Target, a cytoplasmic protein from Bacillales: MIKKQAILLNQCVAQVKGNVVSDMDGEKVMLSIKNGKYYNLGKMGGVIWELIEKPISVTELVTTLISEYEVEQLQCEGQVLSFLEMLLEEELVEVK

Starting antibody Fv: VH: EVQLVESGAEVKKPGSSVKVSCKASGGEFEDYEFSWVRQAPGQGLEWMGRIFPFLGFARYAQKFQGRVTITADESTSTAYMELSSLRSEDTAVYYCAREVYIKHDPIIEYWGQGTTVTVSS VL: QSALTQPASVSGSLGQSVTISCTGTSSDIGDDIVVSWYQQHPGKAPNLMIYDTNRPSGVSNRFSGSKSGNTASLTISGLQAEDEADYYCSSEISVGIYVFGGGTKLTVL

The two are predicted to dock like this:
């Protein structure tokens, strides 16, 4: 059983390379050849995916999202962390 | 005040689909995650899945993978759960629930009133 | 797949205390995992009673939550007739995946 893994706000995350990504009507769709899986990241998941192209701290990522969207900070932090942890479970992101 | 108002009771035939709605009020819709939980007569609570409205992303319990679709419409502050290929054992009360993050863990804070779905031939 | 295990029923007399257990693996109930408790009266929706070790506003201080190892516990002191209900624990057992325990029927004697 894969254990839940915590990402901390001060840690940096970045994309794992080698995935094929397409933009379809503002939503990102990803093929992981390594995992043999297809992922629909959606619109905001796609925005987050773009922001982590190069290493970025979770705090800086959240700050960027709050500056552009109407979301409350604690809830944004929770949702972003949950999303990144789901990507980490699938080995789509790495913690630096 | 937080309110979760679900759509009315449904009677369905085996093999059909049902879509239950959950209109949320009280706070910014995109700040919260929503779970769907069902309860068959005389049975316990069974988590079905959740939606992250801000992200546009959903996760499902393995048991329901492939049969359940959970969506959200931010413009109407409404979450939806659709269950397909219905069987008699899908007869249950279906609850929507609003989650909140405490620290960085989600918990279910508020529940809808429940929607009775009866599947009979 | 791992499930949260609760006793099917517990009972206690008016004015006494009871404890309802919820046991899982370290990934289900370990020290860093928030466990929540819900009360459900017949015909009604569940109601949040405890999250981690905290009580929501409006919940009697007769209800308390604790956790040791892979077991979370709900303790109800000073039992009253209205405490007779079903009680469920829940946690996030893997990223984005939530689960409920099987439920415990509390009978007040």
């Amino acid at each position: 059983m894969i254990k839940k893994q915590a990402i901390l706000l001060n840690q940096c995350v970045a994309q794992v390379k080698g995935n094929v990504v397409s933009d379809m009507d503002g939503e990102k769709v990803m093929l992981s050849i390594k995992n043999g899986k297809y992922y629909n990241l959606g619109k905001m998941g796609g925005v987050i995916w773009e922001l982590i192209e190069k290493p970025i701290s979770v705090t800086e990522l959240v700050t960027t999202l709050i500056s552009e969207y109407e979301v409350e900070q604690l809830q944004c932090e929770g949702q972003v962390l949950s999303f990144l942890e789901m990507l980490l479970e699938e080995e789509l992101v790495e913690v630096k | 005040e937080v309110q979760l108002v679900e759509s009315g009771a449904e009677v369905k035939k085996p093999g059909s689909s049902v879509k239950v709605s959950c209109k949320a009020s009280g706070g910014e819709f995109e700040d919260y995650e929503f779970s769907w939980v069902r309860q068959a007569p005389g049975q316990g609570l069974e988590w079905m899945g959740r939606i992250f409205p801000f992200l546009g992303f959903a996760r499902y319990a393995q048991k329901f993978q492939g049969r359940v679709t959970i969506t959200a419409d931010e413009s109407t502050s409404t979450a939806y759960m659709e269950l397909s290929s219905l069987r008699s054992e899908d007869t249950a009360v279906y609850y929507c629930a609003r989650e909140v993050y405490i620290k960085h863990d989600p918990i279910i804070e508020y529940w809808g009133q429940g929607t009775t779905v009866t599947v009979s031939s | 797949q791992s499930a949260l295990t609760q006793p099917a029923s517990v009972s206690g007399s008016l004015g006494q205390s009871v404890t309802i257990s919820c046991t899982g693996t370290s990934s289900d109930i370990g020290d860093d995992i928030v466990v929540s408790w819900y009360q459900q009266h017949p015909g009604k929706a569940p109601n949040l009673m405890i999250y981690d070790t905290n009580r929501p506003s409006g919940v009697s201080n007769r209800f308390s939550g604790s956790k040791s190892g892979n077991t979370a516990s709900l303790t109800i002191s000073g039992l009253q007739a209205e405490d007779e209900a079903d009680y469920y624990c829940s946690s996030e057992i893997s990223v984005g995946i939530y689960v409920f325990g099987g439920g415990t029927k509390l009978t007040v004697l």

The site centres on a target helix running roughly from Leu74 to Glu89, with the loop before it, nearby Met44 and the N-terminal segment around Lys4. The binder's heavy chain (HC) makes most of the contacts, assisted by the light chain (LC). Binder residues are marked HC or LC and numbered sequentially along each chain; unmarked residues belong to the target. All structures and outcomes here come from computational prediction, and none has been measured.

## Design 1: HC position 101

Does changing HC tyrosine 101 to arginine enhance binding?

No, predicted binding is essentially unaltered. In CDR-H3, arginine keeps the backbone hydrogen bond to Gln75 and the packing against Gln75 and Gly78, but gives up Gln79 and the hydrogen bond to Ser82. New contacts, including a salt bridge from HC Arg59 to Glu89, may compensate. The starting design remains the incumbent, the best so far and the basis of the next design.

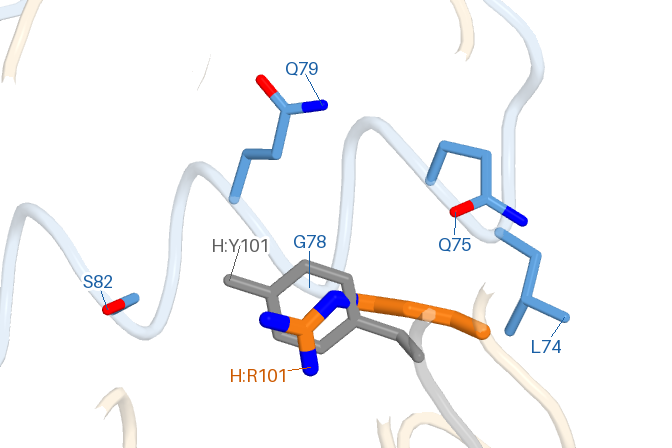
HC tyrosine 101 to arginine beside Gln75, Gly78 and Ser82, with the old side chain gray, the new one orange and target residues blue. Dashes in these pictures mark polar contacts in a single prediction; the text goes by what most predictions agree on, which may be fewer bonds.

## Design 2: HC position 103

Is HC lysine 103 to valine worth pursuing?

Not for binding, which is predicted to stay about the same. This CDR-H3 lysine has no stable contact, and valine only grazes Leu74, so the position seems peripheral. Although LC Ser94 picks up Met1, the incumbent stays.

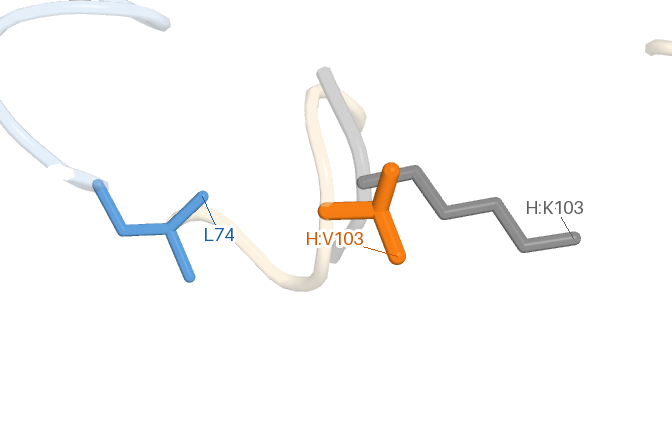
HC lysine 103 to valine near target Leu74.

## Design 3: HC positions 32 and 52

Do HC tyrosine 32 to threonine and HC phenylalanine 52 to tyrosine together leave binding better or worse?

Neither; modelled binding looks about equal, and the pair is not kept. HC position 32 still brushes Gln79, and the HC position 52 ring still rests on Met86. Salt bridges from HC Asp105 and LC Glu92 to Lys4 disappear without an evident net cost.

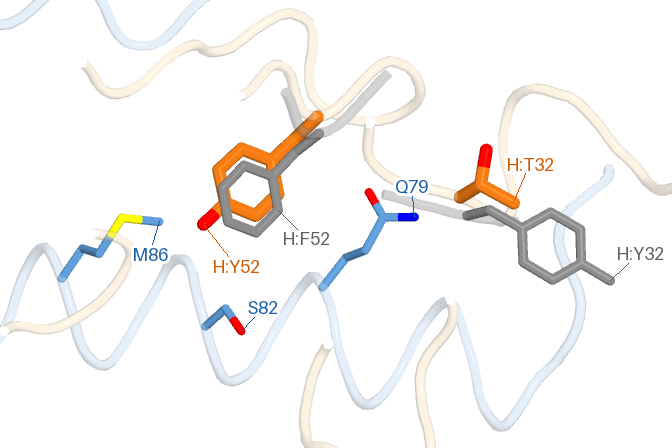
HC tyrosine 32 to threonine and HC phenylalanine 52 to tyrosine, with target Gln79, Ser82 and Met86.

## Design 4: HC position 30

If HC glutamate 30 to leucine goes into the binder, is the complex more or less stable?

More stable, by prediction, and this becomes the incumbent. Either CDR-H1 residue bonds to Gln79 through its backbone, while HC Phe54 gains packing on Gln79. The contacts explain little, but shedding a negative charge near the acidic loop bearing Glu70 and Glu72 may help.

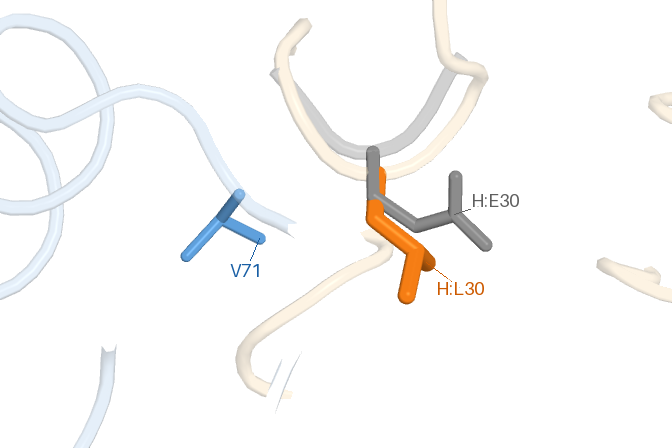
HC glutamate 30 to leucine near target Val71.

## Design 5: HC position 104

Does HC histidine 104 to aspartate retain, exceed or fall short of the incumbent's binding?

It is predicted to fall short. Histidine lies against Leu9, Glu77 and Leu81 and hydrogen bonds to Glu77, whereas aspartate only skims Lys4 and Leu81. A short, negative side chain probably suits neither the leucines nor the glutamate, and histidine stays.

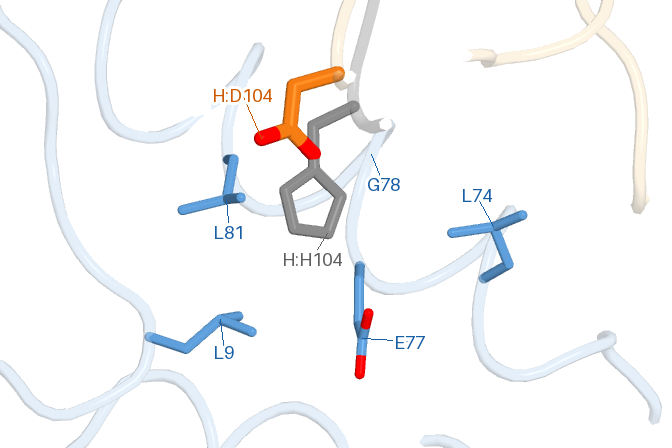
HC histidine 104 to aspartate among target Leu9, Glu77 and Leu81.

## Design 6: HC position 28 and LC position 33

Does combining HC glutamate 28 to threonine with LC isoleucine 33 to asparagine lose affinity?

No, it gains predicted affinity, and both substitutions are carried forward. Threonine removes a negative charge close to Glu70, plausibly easing repulsion. The CDR-L1 asparagine lightly touches Lys3, where isoleucine had no lasting contact, and LC Glu92 switches its salt bridge from Lys4 to Lys3. Neither substitution can be credited alone.

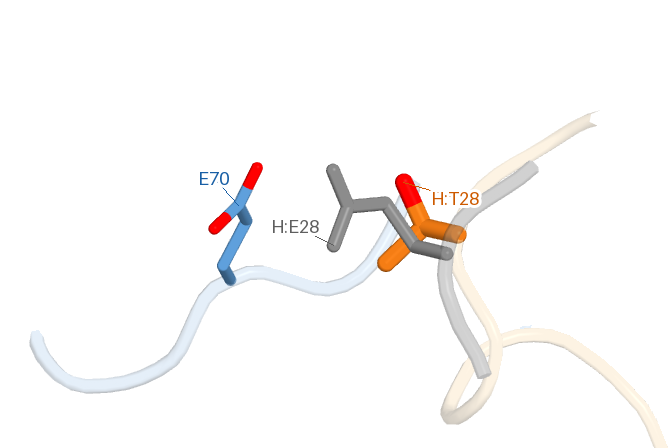
HC glutamate 28 to threonine beside target Glu70.

## Design 7: HC position 55

Does HC leucine 55 to valine enhance binding?

Yes, it enhances computed binding and joins the incumbent. This CDR-H2 valine keeps leucine's packing on Gln79 and Phe83, adds Ile48 and forms a backbone hydrogen bond to Gln79. Nearby, HC Phe52 moves from Met86 to Gln79 and Ser82. The shorter hydrophobic side chain may let the loop settle closer to the helix.

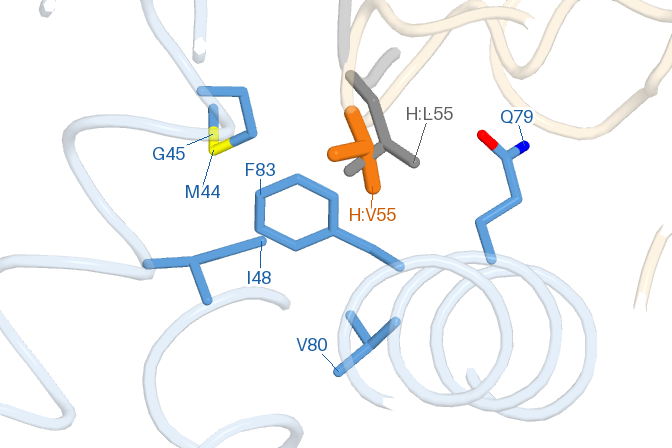
HC leucine 55 to valine with target Ile48, Gln79 and Phe83.

## Design 8: HC position 31

Is HC aspartate 31 to serine worth pursuing?

No, it is predicted to bind far worse. Serine preserves the hydrogen bond to the Glu72 backbone and the contact with Gln75, but loses aspartate's packing against Val71 and Glu72. That fit appears to outweigh any repulsion from Glu72, though the contacts hardly explain so large a drop. Aspartate stays.

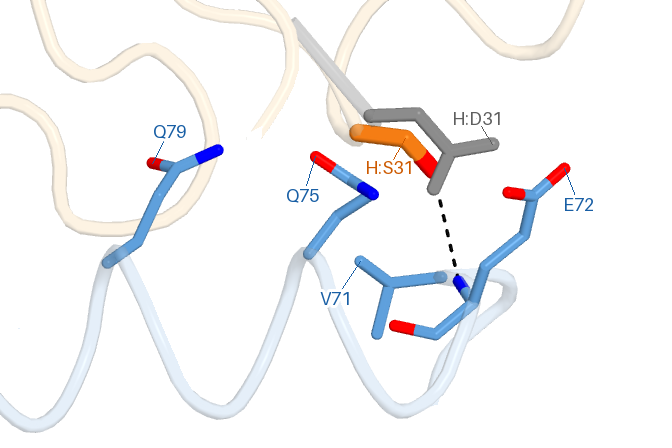
HC aspartate 31 to serine beside target Val71, Glu72 and Gln75.

## Design 9: HC positions 32 and 101

Do HC tyrosine 32 to aspartate and HC tyrosine 101 to isoleucine leave binding better or worse?

Neither; predicted binding is about level, so the incumbent stands. HC position 32 remains at the fringe of Gln79. Isoleucine packs against Gln75 but lacks tyrosine's hydrogen bonds to Gln75, Gly78 and Ser82, and HC His104 loses its bond to Glu77. Together with design 1, this suggests that HC position 101 tolerates quite different side chains.

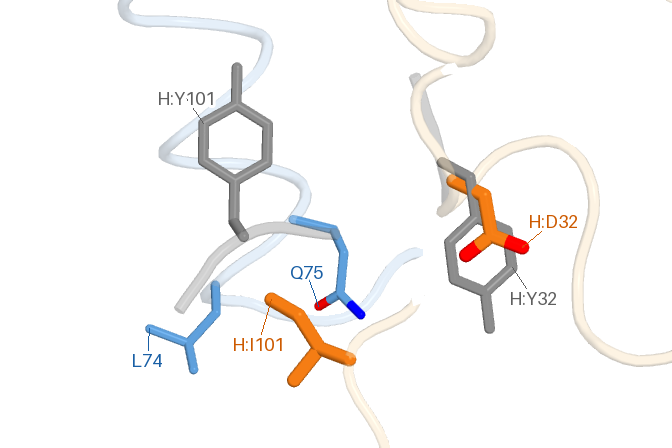
HC tyrosine 32 to aspartate and HC tyrosine 101 to isoleucine, with target Leu74 and Gln75 and the old binder overlaid on the new pose.

## Design 10: HC position 59

With HC arginine 59 to asparagine, is the complex more or less stable?

Far less stable in the model, so arginine stays. Both residues touch Met86, but the shorter, neutral asparagine cannot replace the salt bridge to Glu89. Losing that charge pair is the likeliest cause, although HC His104 also leaves Leu74 and LC Val95 leaves Ser82.

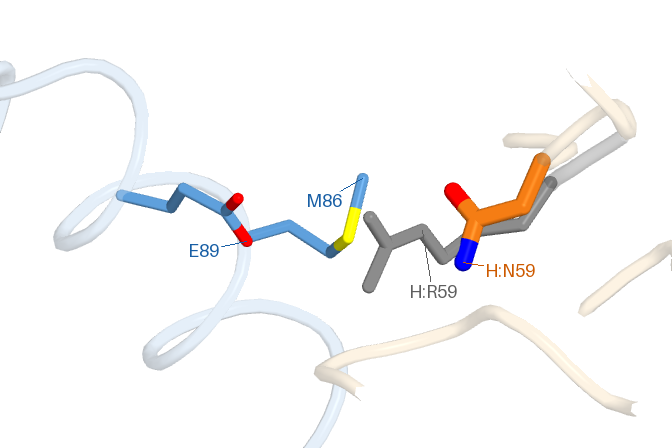
HC arginine 59 to asparagine with target Met86 and Glu89.

## Design 11: HC position 54

Does HC phenylalanine 54 to leucine retain, exceed or fall short of the incumbent's binding?

Its predicted binding falls far short, and it is set aside. The CDR-H2 ring occupies a largely hydrophobic pocket formed by Met44, Leu65, Tyr69, Val71 and Cys76. Leucine keeps Val71, Cys76 and the backbone bond to Gln79, and packs on Gln79, but misses the rest. It seems too small to fill the pocket.

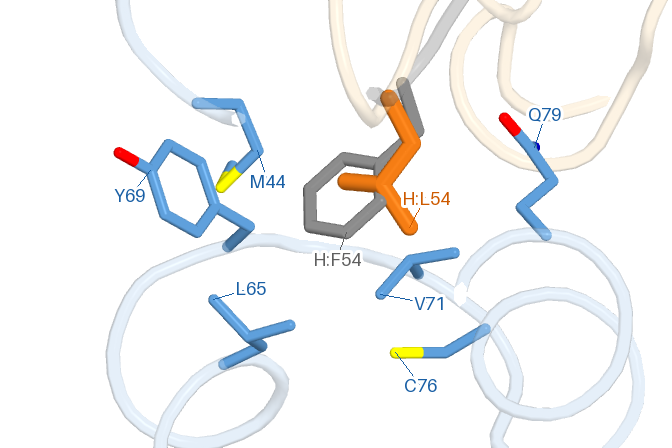
HC phenylalanine 54 to leucine among target Met44, Leu65, Tyr69, Val71 and Cys76.

## Design 12: HC position 54

Does HC phenylalanine 54 to methionine lose affinity?

Yes, predicted affinity drops sharply, and phenylalanine stays. Methionine reaches Met44, Cys76 and Gln79 but loses Leu65, Tyr69, Val71 and the backbone bond to Gln79. Its neighbour HC Val55 also lets go of Ile48. A flexible hydrophobic chain apparently cannot stand in for a broad, flat ring.

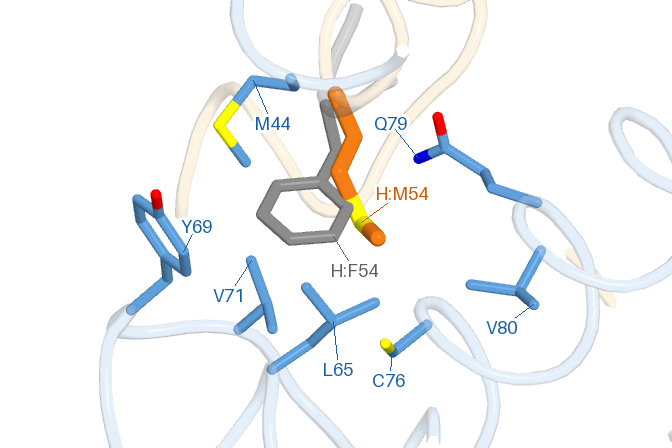
HC phenylalanine 54 to methionine among target Met44, Leu65, Tyr69, Cys76 and Gln79.

## Design 13: HC position 54

Does HC phenylalanine 54 to histidine enhance binding?

No, it greatly reduces modelled binding and is not kept. Within the pocket, histidine retains only Met44, adding a backbone hydrogen bond with Gly45. The binder shifts on the target, and HC Asp31 loses its bond to Glu72 and its packing on Gln75. This ring is probably too small and polar for the site.

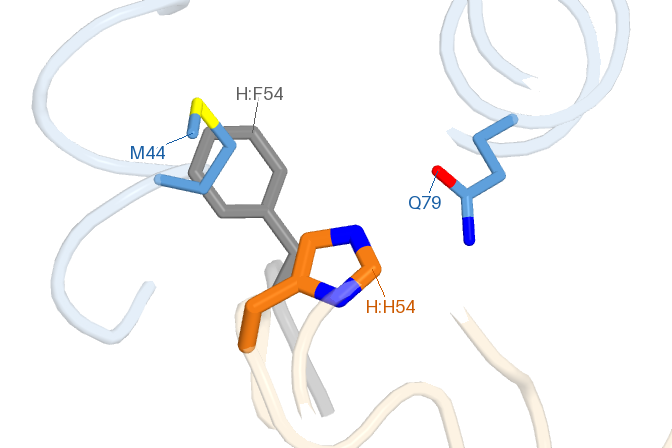
HC phenylalanine 54 to histidine near target Met44 and Gln79, with the old binder overlaid on the new pose.

## Design 14: HC positions 54 and 101

Is HC phenylalanine 54 to leucine worth pursuing alongside HC tyrosine 101 to isoleucine?

No, the pair is expected to bind far worse, and the incumbent holds. Leucine's packing shrinks to Cys76, while isoleucine keeps the backbone bond to Gln75 but loses the hydrogen bonds to Gly78 and Ser82. Since leucine alone causes a large drop in design 11, the underfilled pocket is the likely main cause.

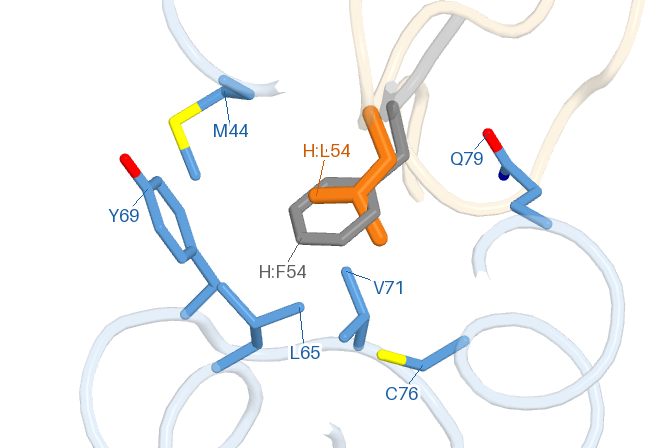
HC phenylalanine 54 to leucine with target Met44, Tyr69, Cys76 and Gln79.

## Design 15: HC position 52

Does HC phenylalanine 52 to asparagine leave binding better or worse?

Worse, by prediction, so the ring stays. Asparagine still packs on Gln79 and adds a hydrogen bond to its backbone, but loses Ser82. Meanwhile HC Phe54 and HC Val55 lose their backbone bonds to Gln79. An aromatic residue may brace CDR-H2, which would fit the tolerance of tyrosine in design 3.

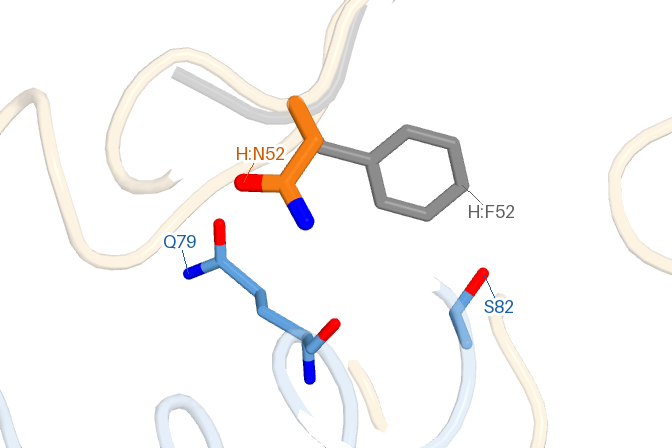
HC phenylalanine 52 to asparagine beside target Gln79 and Ser82.

## Design 16: HC position 33

If HC glutamate 33 to threonine goes in, is the complex more or less stable?

It is computed to be more stable and becomes the incumbent. Both CDR-H1 residues lie against Gln79, while HC His104 trades Leu74 for Leu9 and Leu81. A small neutral residue may sit more comfortably against this acidic helix, though the local contacts do not show why.

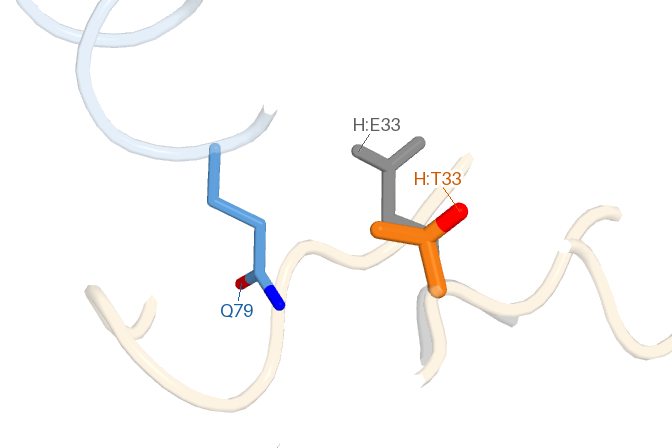
HC glutamate 33 to threonine beside target Gln79.

## Design 17: HC position 105 and LC position 96

Does HC aspartate 105 to glycine with LC glycine 96 to arginine retain, exceed or fall short of the incumbent's binding?

It falls short in the prediction, and neither substitution is kept. In CDR-L3, where glycine only brushes Ser82, arginine packs against it and forms a salt bridge to Glu85. However, the HC Asp105 bridge to Lys4 vanishes, and HC Thr33, HC Val55 and HC His104 each lose packing. Either substitution, or both, could be responsible.

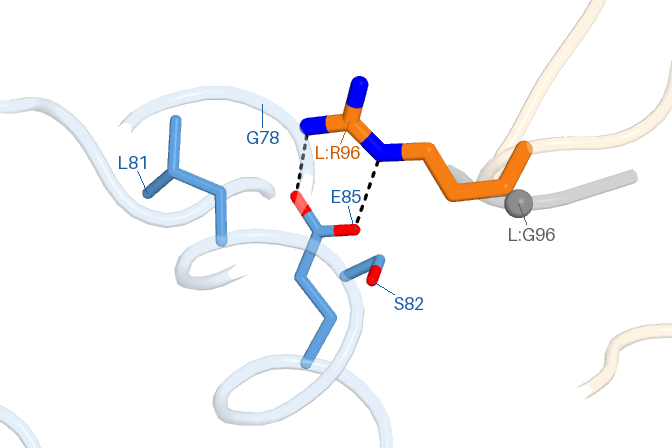
LC glycine 96 to arginine near target Gly78, Leu81, Ser82 and Glu85.

## Design 18: HC position 54

With HC Thr33 now in place, does HC phenylalanine 54 to leucine lose affinity?

Yes, predicted affinity is lost, though the drop is less severe than in design 11. Leucine again misses Met44, Leu65 and Tyr69. New packing of HC Thr28 on Glu70 and HC Leu30 on Val71 may soften the loss, but the incumbent stays.

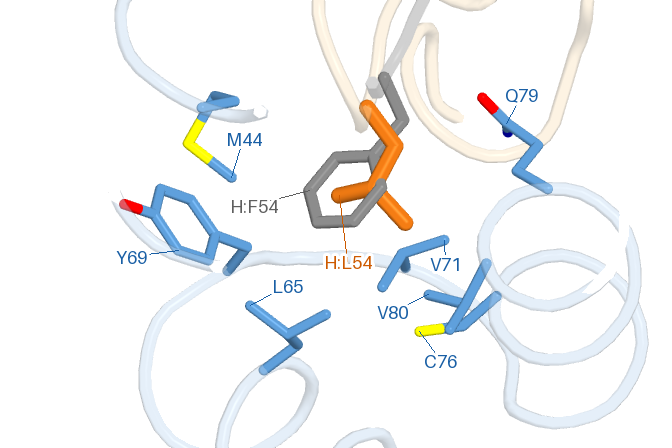
HC phenylalanine 54 to leucine among target Met44, Leu65, Tyr69, Val71 and Cys76.

## What the target favors

Design 16 is the best overall, with far better predicted binding than the start. It carries HC glutamate 28 to threonine, HC glutamate 30 to leucine, HC glutamate 33 to threonine, HC leucine 55 to valine and LC isoleucine 33 to asparagine.

Its sequence: VH: EVQLVESGAEVKKPGSSVKVSCKASGGTFLDYTFSWVRQAPGQGLEWMGRIFPFVGFARYAQKFQGRVTITADESTSTAYMELSSLRSEDTAVYYCAREVYIKHDPIIEYWGQGTTVTVSS VL: QSALTQPASVSGSLGQSVTISCTGTSSDIGDDNVVSWYQQHPGKAPNLMIYDTNRPSGVSNRFSGSKSGNTASLTISGLQAEDEADYYCSSEISVGIYVFGGGTKLTVL

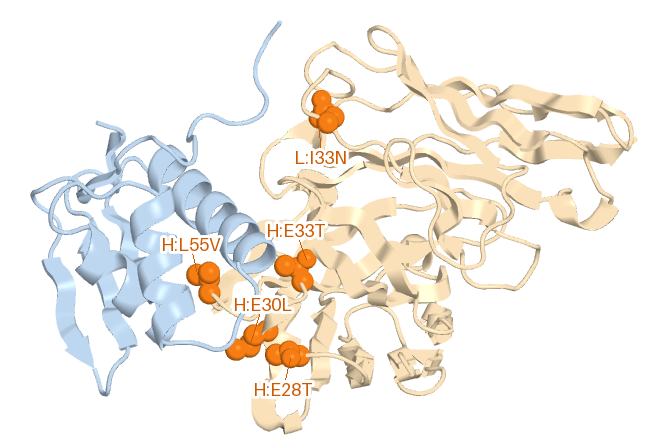
The final complex, with the target pale blue, the binder pale orange and side chains that differ from the start as orange spheres.

The predictions favor an interface built on CDR-H2: phenylalanine at HC 54 filling the hydrophobic pocket, compact valine at HC 55 against Ile48 and Phe83, an aromatic ring at HC 52, and arginine at HC 59 paired with Glu89. On either side, they favor HC Asp31 against Val71 and Glu72, and HC His104 by Leu9, Glu77 and Leu81. HC positions 32, 101 and 103 appear more permissive.

Neutral residues are preferred to glutamate at HC 30 and HC 33, and possibly at HC 28, which changes only as part of a pair. That preference does not extend to replacing HC Asp31 with serine. The predictions also argue against smaller or more polar residues at HC 54, asparagine at HC 52 or HC 59, aspartate at HC 104, and trading the HC Asp105 salt bridge for one from LC 96.